The surface this binder covers on bacterioferritin, an iron-storage protein, here from a Clostridia bacterium, is a largely hydrophobic stretch of helices and an adjoining loop, dotted with polar side chains.

The target sequence is: MQGSPKLIEALNALLADELAAINQYIVHAEMCEDWGYGKLHKSFEKRAIREMIHAEKLIGRILFLGGTPIVSNLGEIHIGSTVPKQLEYDREAEERAIKAYNDAIVLASEERDYATRDMLQDILNDEDEHLDELEEMLDQIEQMTLPMFLATQVE

The 89-residue minibinder starts as: DEEEKKLIDEIKKYIKKLIKKLKNSEDPETKKLVKMFSKALKKPPDEYTEEDLNELFIAIIKQKSLDIKDKTKMLILLIRLMQLMKENQ

Predicted starting complex, target first:
Amino acid sequence: MQGSPKLIEALNALLADELAAINQYIVHAEMCEDWGYGKLHKSFEKRAIREMIHAEKLIGRILFLGGTPIVSNLGEIHIGSTVPKQLEYDREAEERAIKAYNDAIVLASEERDYATRDMLQDILNDEDEHLDELEEMLDQIEQMTLPMFLATQVE
Amino acid sequence: DEEEKKLIDEIKKYIKKLIKKLKNSEDPETKKLVKMFSKALKKPPDEYTEEDLNELFIAIIKQKSLDIKDKTKMLILLIRLMQLMKENQ
């Protein structure tokens, strides 16, 4: 099937951001493992795996539309030196992703590509869930303090 | 450069692990990936092109018989290598 160049470009822009997110979340996961925060390690790792699934869906759709996936063009990566900074950078990445997915959903609808629009909606819902989880952890840090929050993340 | 060489060595080490996991599959797509992996192991580091890595990346991400953790680790390594290659050009 032949997709519009505009839609393919938007999908490749999303792919670049997904690849950056995978890298950022894995680095944060490994830092938390090194610090002994096993629950945070698993949480960040699971999230990176979900972003990998998003990248797979984007690549598959770009190929179906007759485009060429661009995997060498990474979006921005921000590594937090502390757990609160990691959560803040991850939240900011999710907020940017949500905005970009909403914009791509509008474009897919304008192109009357409802299969792409539906795929993007599923990913957007997953990004909303991740943002909610990040905000919950940041709220917990504010309410119980960082040392108490980190104590709940050991193992 | 030295950083690139280290990353290529790590990638090849991981490719060897994945070949062992996949070599007995009868699935045609898995056999194709194993062939691509074997070819990548034999290629000298200075002969890798961006196109070679992009093709390998896409083949890995589409492979359904690889467990997701292995996919993620391999793809992160490939992304880092492609980025280093772009920076060195």

All structures and binding changes here are computed by a model, not measured. Each round mutates the template, meaning the best design so far, and is compared with it.

In the starting binder, helix 3's Ile61 touches target Met52, Ala55, Glu56 and Ile59. On helix 4, Ile68 meets target Ile49, Ile76 meets Ile26, and Ile79 meets Leu19 and Leu74. Do Ile61 to Met, Ile68 to Met, Ile76 to Gly and Ile79 to Ser improve affinity? Yes, predicted affinity is far better, and this becomes the template. Met61 keeps target Glu56 and Ile59, while Met68 spans Ile49, Met52 and Ile53. Ser79 and the Gly76 backbone both hydrogen-bond to target Asn23. Smaller residues may let helix 4 settle closer, though no mutation can take sole credit.

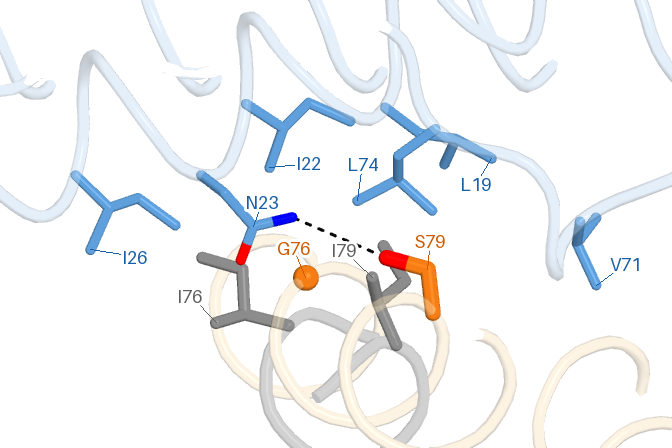
Ile79 to Ser and Ile76 to Gly near target Leu19, Asn23 and Ile26, with old side chains gray, new ones orange and target residues blue. These views use one predicted model apiece and draw its polar contacts as dashes; the text counts only contacts that most of the models share.

The binder's Met68 covers target Ile49, Met52 and Ile53; Thr72 touches Ile26, Ala48, Ile49 and Met52; and Gln83 hydrogen-bonds to the Leu74 backbone. Are Met68 to Ile, Thr72 to Val and Gln83 to His good or bad for binding? Very bad, the model predicts. Ile68 misses target Ile53, Val72 misses Ala48, and His83 bonds to the Ser72 backbone instead. Gly76 also loses its bond to target Asn23, suggesting that the helix sits less snugly.

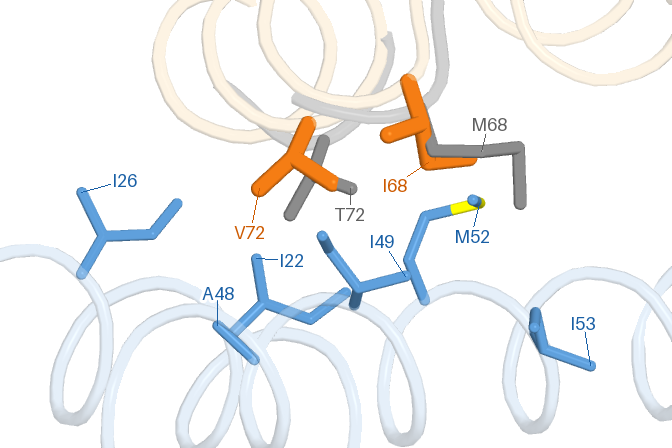
Thr72 to Val and Met68 to Ile beside target Ala48, Ile49, Met52 and Ile53.

Binder Asn54 grazes target Val71, Lys69 forms a salt bridge with Glu45, Ser79 bonds to Asn23, and Arg80 leans on that same asparagine. Do Asn54 to Ser, Lys69 to Met, Ser79 to Thr and Arg80 to Gly hurt or help? They hurt predicted binding badly. The model cannot place the binder reliably, so any reason is tentative: threonine may crowd Asn23, or a second glycine may loosen helix 4.

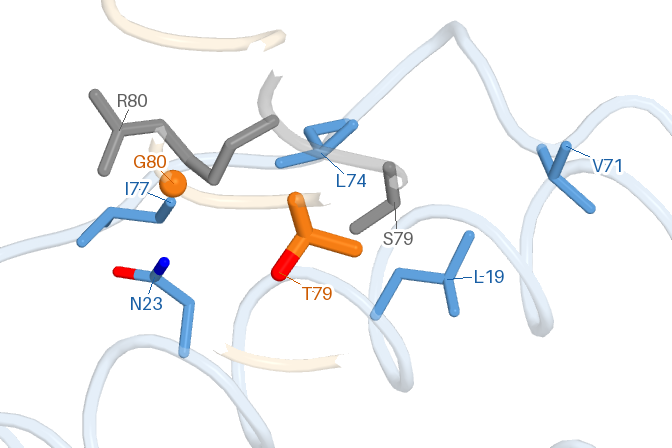
Ser79 to Thr and Arg80 to Gly near target Leu19, Asn23 and Leu74.

The template's Met61 rests on target Glu56 and Ile59, and Ser79 touches Leu19 and Asn23. Is restoring the starting residues, Met61 to Ile and Ser79 to Ile, harmful or helpful? Very harmful, apparently, with no dependable pose predicted. At least one of these first-round mutations therefore seems to matter. As with threonine, a branched residue at 79 may obstruct the close approach to target Asn23.

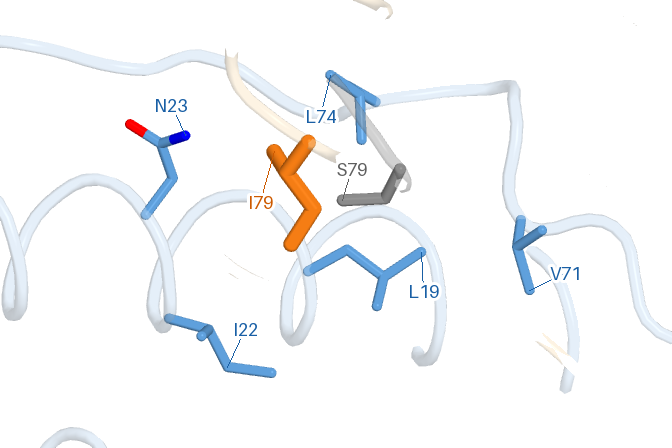
Ser79 to Ile among target Leu19, Ile22, Asn23 and Leu74.

Binder Ile58, on helix 3, only brushes target Ile59, while Arg80 lies against Asn23. Which way does binding move with Ile58 to Phe and Arg80 to Leu? Upward: predicted binding improves, giving a new template. Phe58 reaches target Ile59, Pro69 and Val71, Leu80 finds Leu74, and helix 1 gains contacts. The added hydrophobic burial plausibly outweighs the losses, which include Ser79's hydrogen bond.

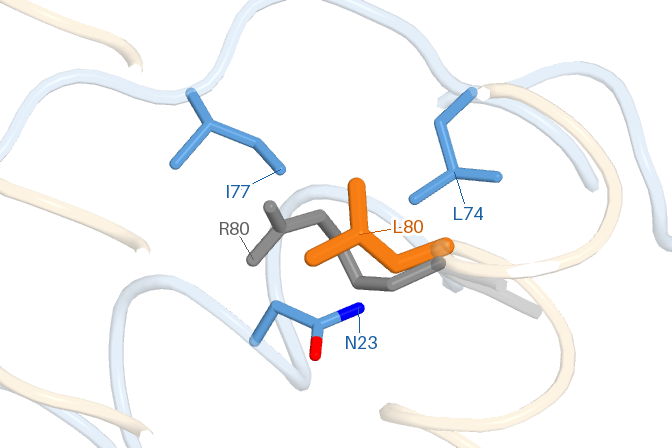
Arg80 to Leu near target Asn23, Leu74 and Ile77.

Lys6, on the binder's helix 1, skims target Ile79 and Ser81, and Met68 now touches Ile49 and Met52. Say we make Lys6 to Arg and Met68 to Arg: gain, loss or no real change? No real change is predicted, so the template stays. Arg6 has no lasting contact. Arg68 touches target Ile49 and Ile53 and forms a salt bridge with Glu56, its long stem perhaps standing in for methionine.

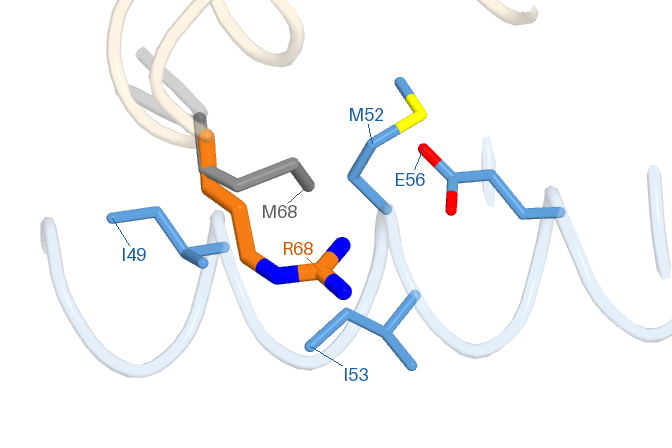
Met68 to Arg beside target Ile49, Met52, Ile53 and Glu56.

Also on helix 1, binder Glu3 grazes target Ile77 and His78, Glu10 touches Val27 and Met31, and Tyr14 meets Ile26 and Glu30. Do Glu3 to Gln, Glu10 to Pro and Tyr14 to Phe give better affinity? No, predicted affinity is poorer. None of the new residues holds a contact, and binder Leu7 leaves target Ile77 and Ile79. Proline, lacking a backbone hydrogen-bond donor, may distort the helix.

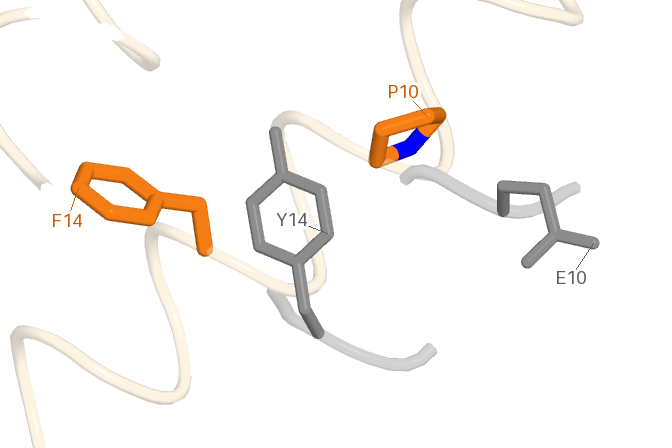
Glu10 to Pro and Tyr14 to Phe, with the old binder laid onto the new pose and no target residue close enough to draw.

Binder Tyr14 still meets target Ile26 and Glu30, Gly76 bonds to Asn23, and Leu80 touches Leu74. Are Tyr14 to Arg, Gly76 to Ser and Leu80 to Ser good or bad for binding? Very bad in the prediction, which leaves the binder's position uncertain. Even a small side chain at 76 might crowd target Asn23, and serine at 80 offers Leu74 little hydrophobic cover.

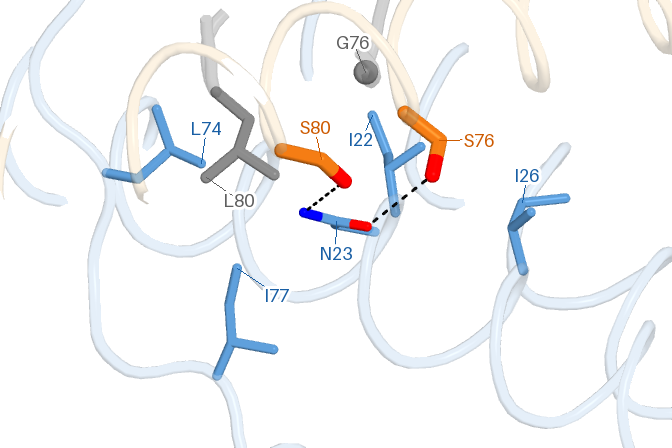
Gly76 to Ser and Leu80 to Ser near target Asn23, Ile26 and Leu74.

Binder Asn54 skims target Val71, Lys69 now lies against Glu45 without a salt bridge, and Leu81 has no regular partner. Do Asn54 to Glu, Lys69 to Leu and Leu81 to Ala hurt or help? They help predicted binding and enter the template. Leu69 touches target Ile49 as well as Glu45, while Glu54 and Ala81 add no contacts. Binder Met68 regains target Ile53 and Lys71 regains Met52, although helix 1 loses contacts. Fuller cover of this hydrophobic patch may explain the gain.

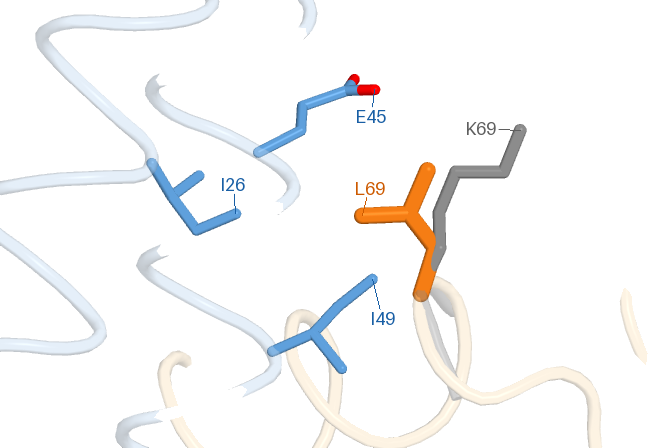
Lys69 to Leu beside target Ile26, Glu45 and Ile49.

Neither Ala40, on the binder's helix 2, nor Asp52, on helix 3, holds on to the target. Are Ala40 to Gln and Asp52 to Ala harmful or helpful? Neither, according to the model, and the template stands. The replacements also stay clear of the interface, which probably explains it.

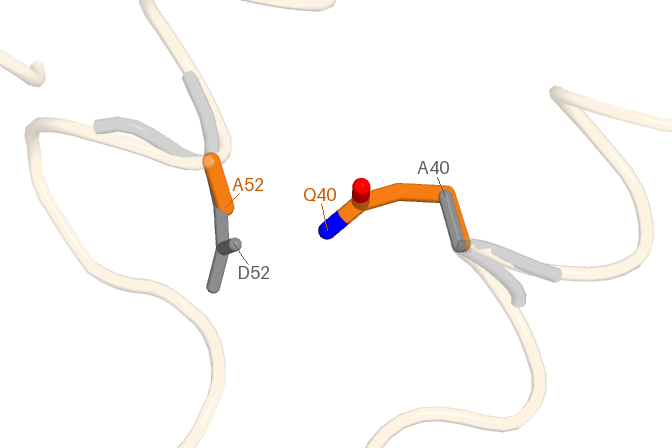
Ala40 to Gln and Asp52 to Ala, with no target residue close enough to draw.

Binder Phe58 covers target Pro69 and Val71, Lys71 touches Met52 and pairs with Glu56, and Lys86 hydrogen-bonds to Ser72. Which way does binding move with Phe58 to Trp, Lys71 to Met and Lys86 to Arg? Neither way, as predicted, so none is kept. Trp58 adds target Ile59, Met71 keeps Met52 but gives up the salt bridge, and Arg86 preserves the hydrogen bond. The changes may cancel, or each may matter little.

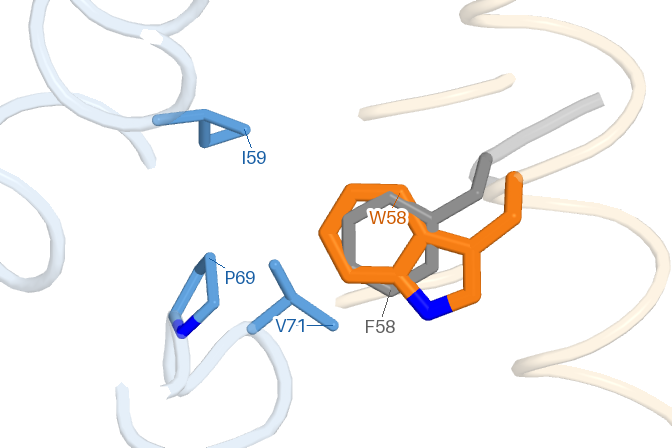
Phe58 to Trp beside target Ile59, Pro69 and Val71.

The binder's Lys39, on helix 2, and Gln63, in a loop, lack stable target contacts, while Leu75 touches target Met52. Say we introduce Lys39 to Glu, Gln63 to Asp and Leu75 to Met: gain, loss or no real change? A predicted gain, and the template takes all three. Met75 touches the same Met52 and the other two remain out of contact, so the contacts do not explain the improvement.

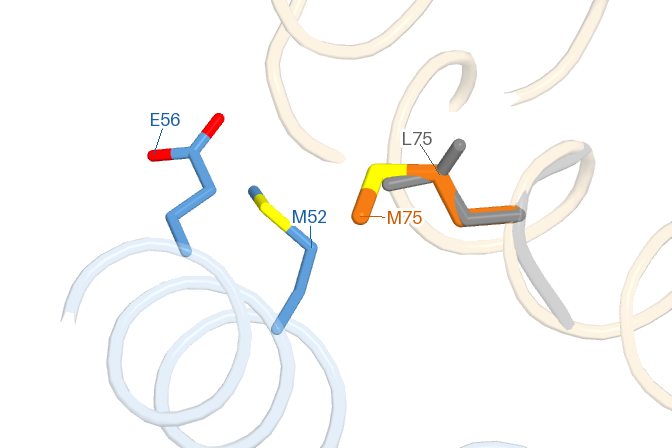
Leu75 to Met near target Met52 and Glu56.

Binder Phe57 spans target Leu19, Ile59 and Val71; Leu69 touches Glu45 and Ile49; Leu77 brushes Asn23; and Gln83 bonds to the Leu74 backbone. Do Phe57 to Val, Leu69 to Phe, Leu77 to Glu and Gln83 to Phe raise affinity? No, it is predicted to fall. Val57 keeps only target Val71, Phe69 loses Ile49, and Glu77 still just brushes Asn23. Phe83 touches target Asn73 and Leu74 but cannot make glutamine's hydrogen bond. These losses probably outweigh a new salt bridge from binder Lys73 to target Glu30.

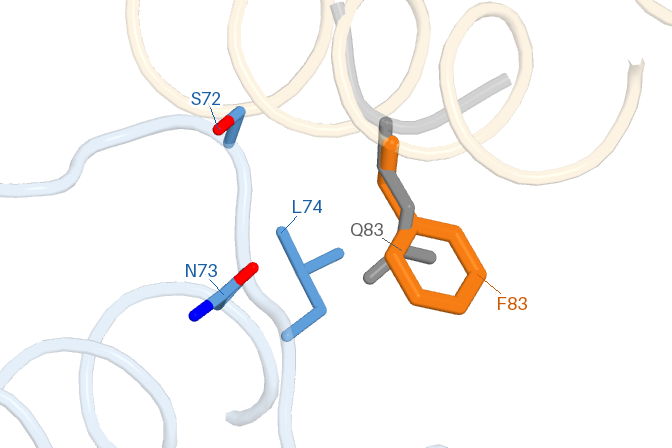
Gln83 to Phe beside target Ser72, Asn73 and Leu74.

Binder Glu4 on helix 1, Pro45 in a loop and Asn88 on helix 4 have no settled target partners. Are Glu4 to Ile, Pro45 to Ala and Asn88 to Ser good or bad for binding? Neither, in the model, and they are dropped. All three positions remain out of contact, presumably leaving the interface undisturbed.

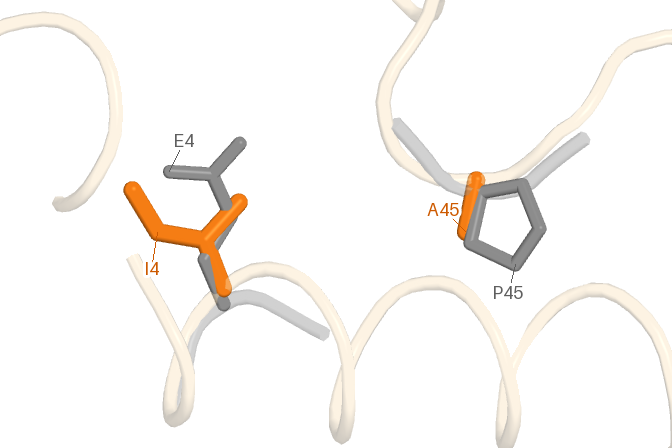
Glu4 to Ile and Pro45 to Ala, with no target residue near enough to show.

On this template, helix 1's Lys5 and Glu10 keep no hold on the target. Do Lys5 to Glu and Glu10 to Gln hurt or help? Neither: predicted binding is about equal, and the template stays. The new residues find no partners, so their altered charges seem to matter little.

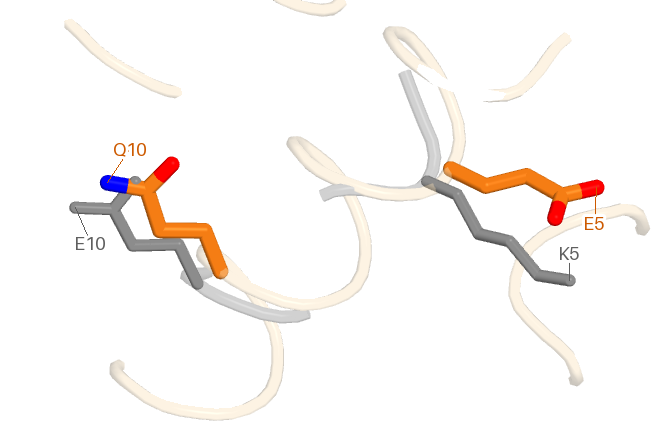
Lys5 to Glu and Glu10 to Gln, with no target residue within drawing range.

The best design comes from round twelve and also carries the mutations of rounds one, five and nine. Its interface is modelled with confidence, and its predicted binding is far better than the starting design's.

Its sequence is: DEEEKKLIDEIKKYIKKLIKKLKNSEDPETKKLVKMFSEALKKPPDEYTEEDLEELFFAIMKDKSLDMLDKTKMMGLLSLAMQLMKENQ

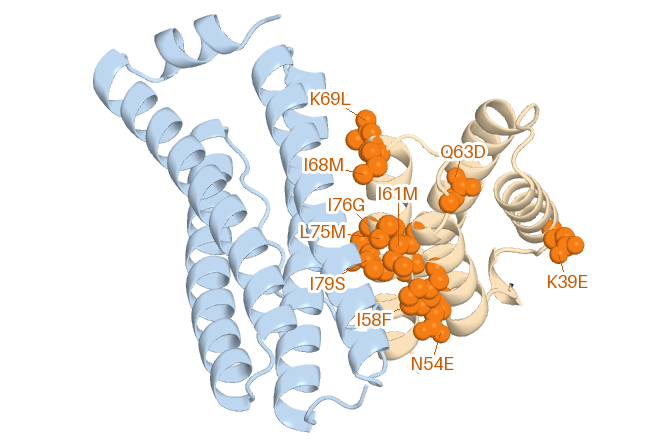
The final complex, with the target pale blue, the binder pale orange and side chains that differ from the start as orange spheres.

The predictions favor an interface carried by binder helices 3 and 4, though every mutation was judged alongside others. Aromatic rings at binder 57 and 58 cover target Leu19, Ile59, Pro69 and Val71, with Met61 alongside. Binder Met68, Leu69, Thr72 and Met75 cover the patch around target Ile49 and Met52, and a long arginine is tolerated at 68. Facing target Asn23 and Leu19, the model prefers small residues, Gly76 and Ser79. Along the target's loop, it favors hydrophobic Leu80 and Met82, with Gln83 hydrogen-bonding to the Leu74 backbone and Glu50 and Lys86 to Ser72.

The predictions argue against adding bulk at binder 76 or 79, shrinking 57 or 80, replacing Gln83 with a ring, or putting proline within helix 1.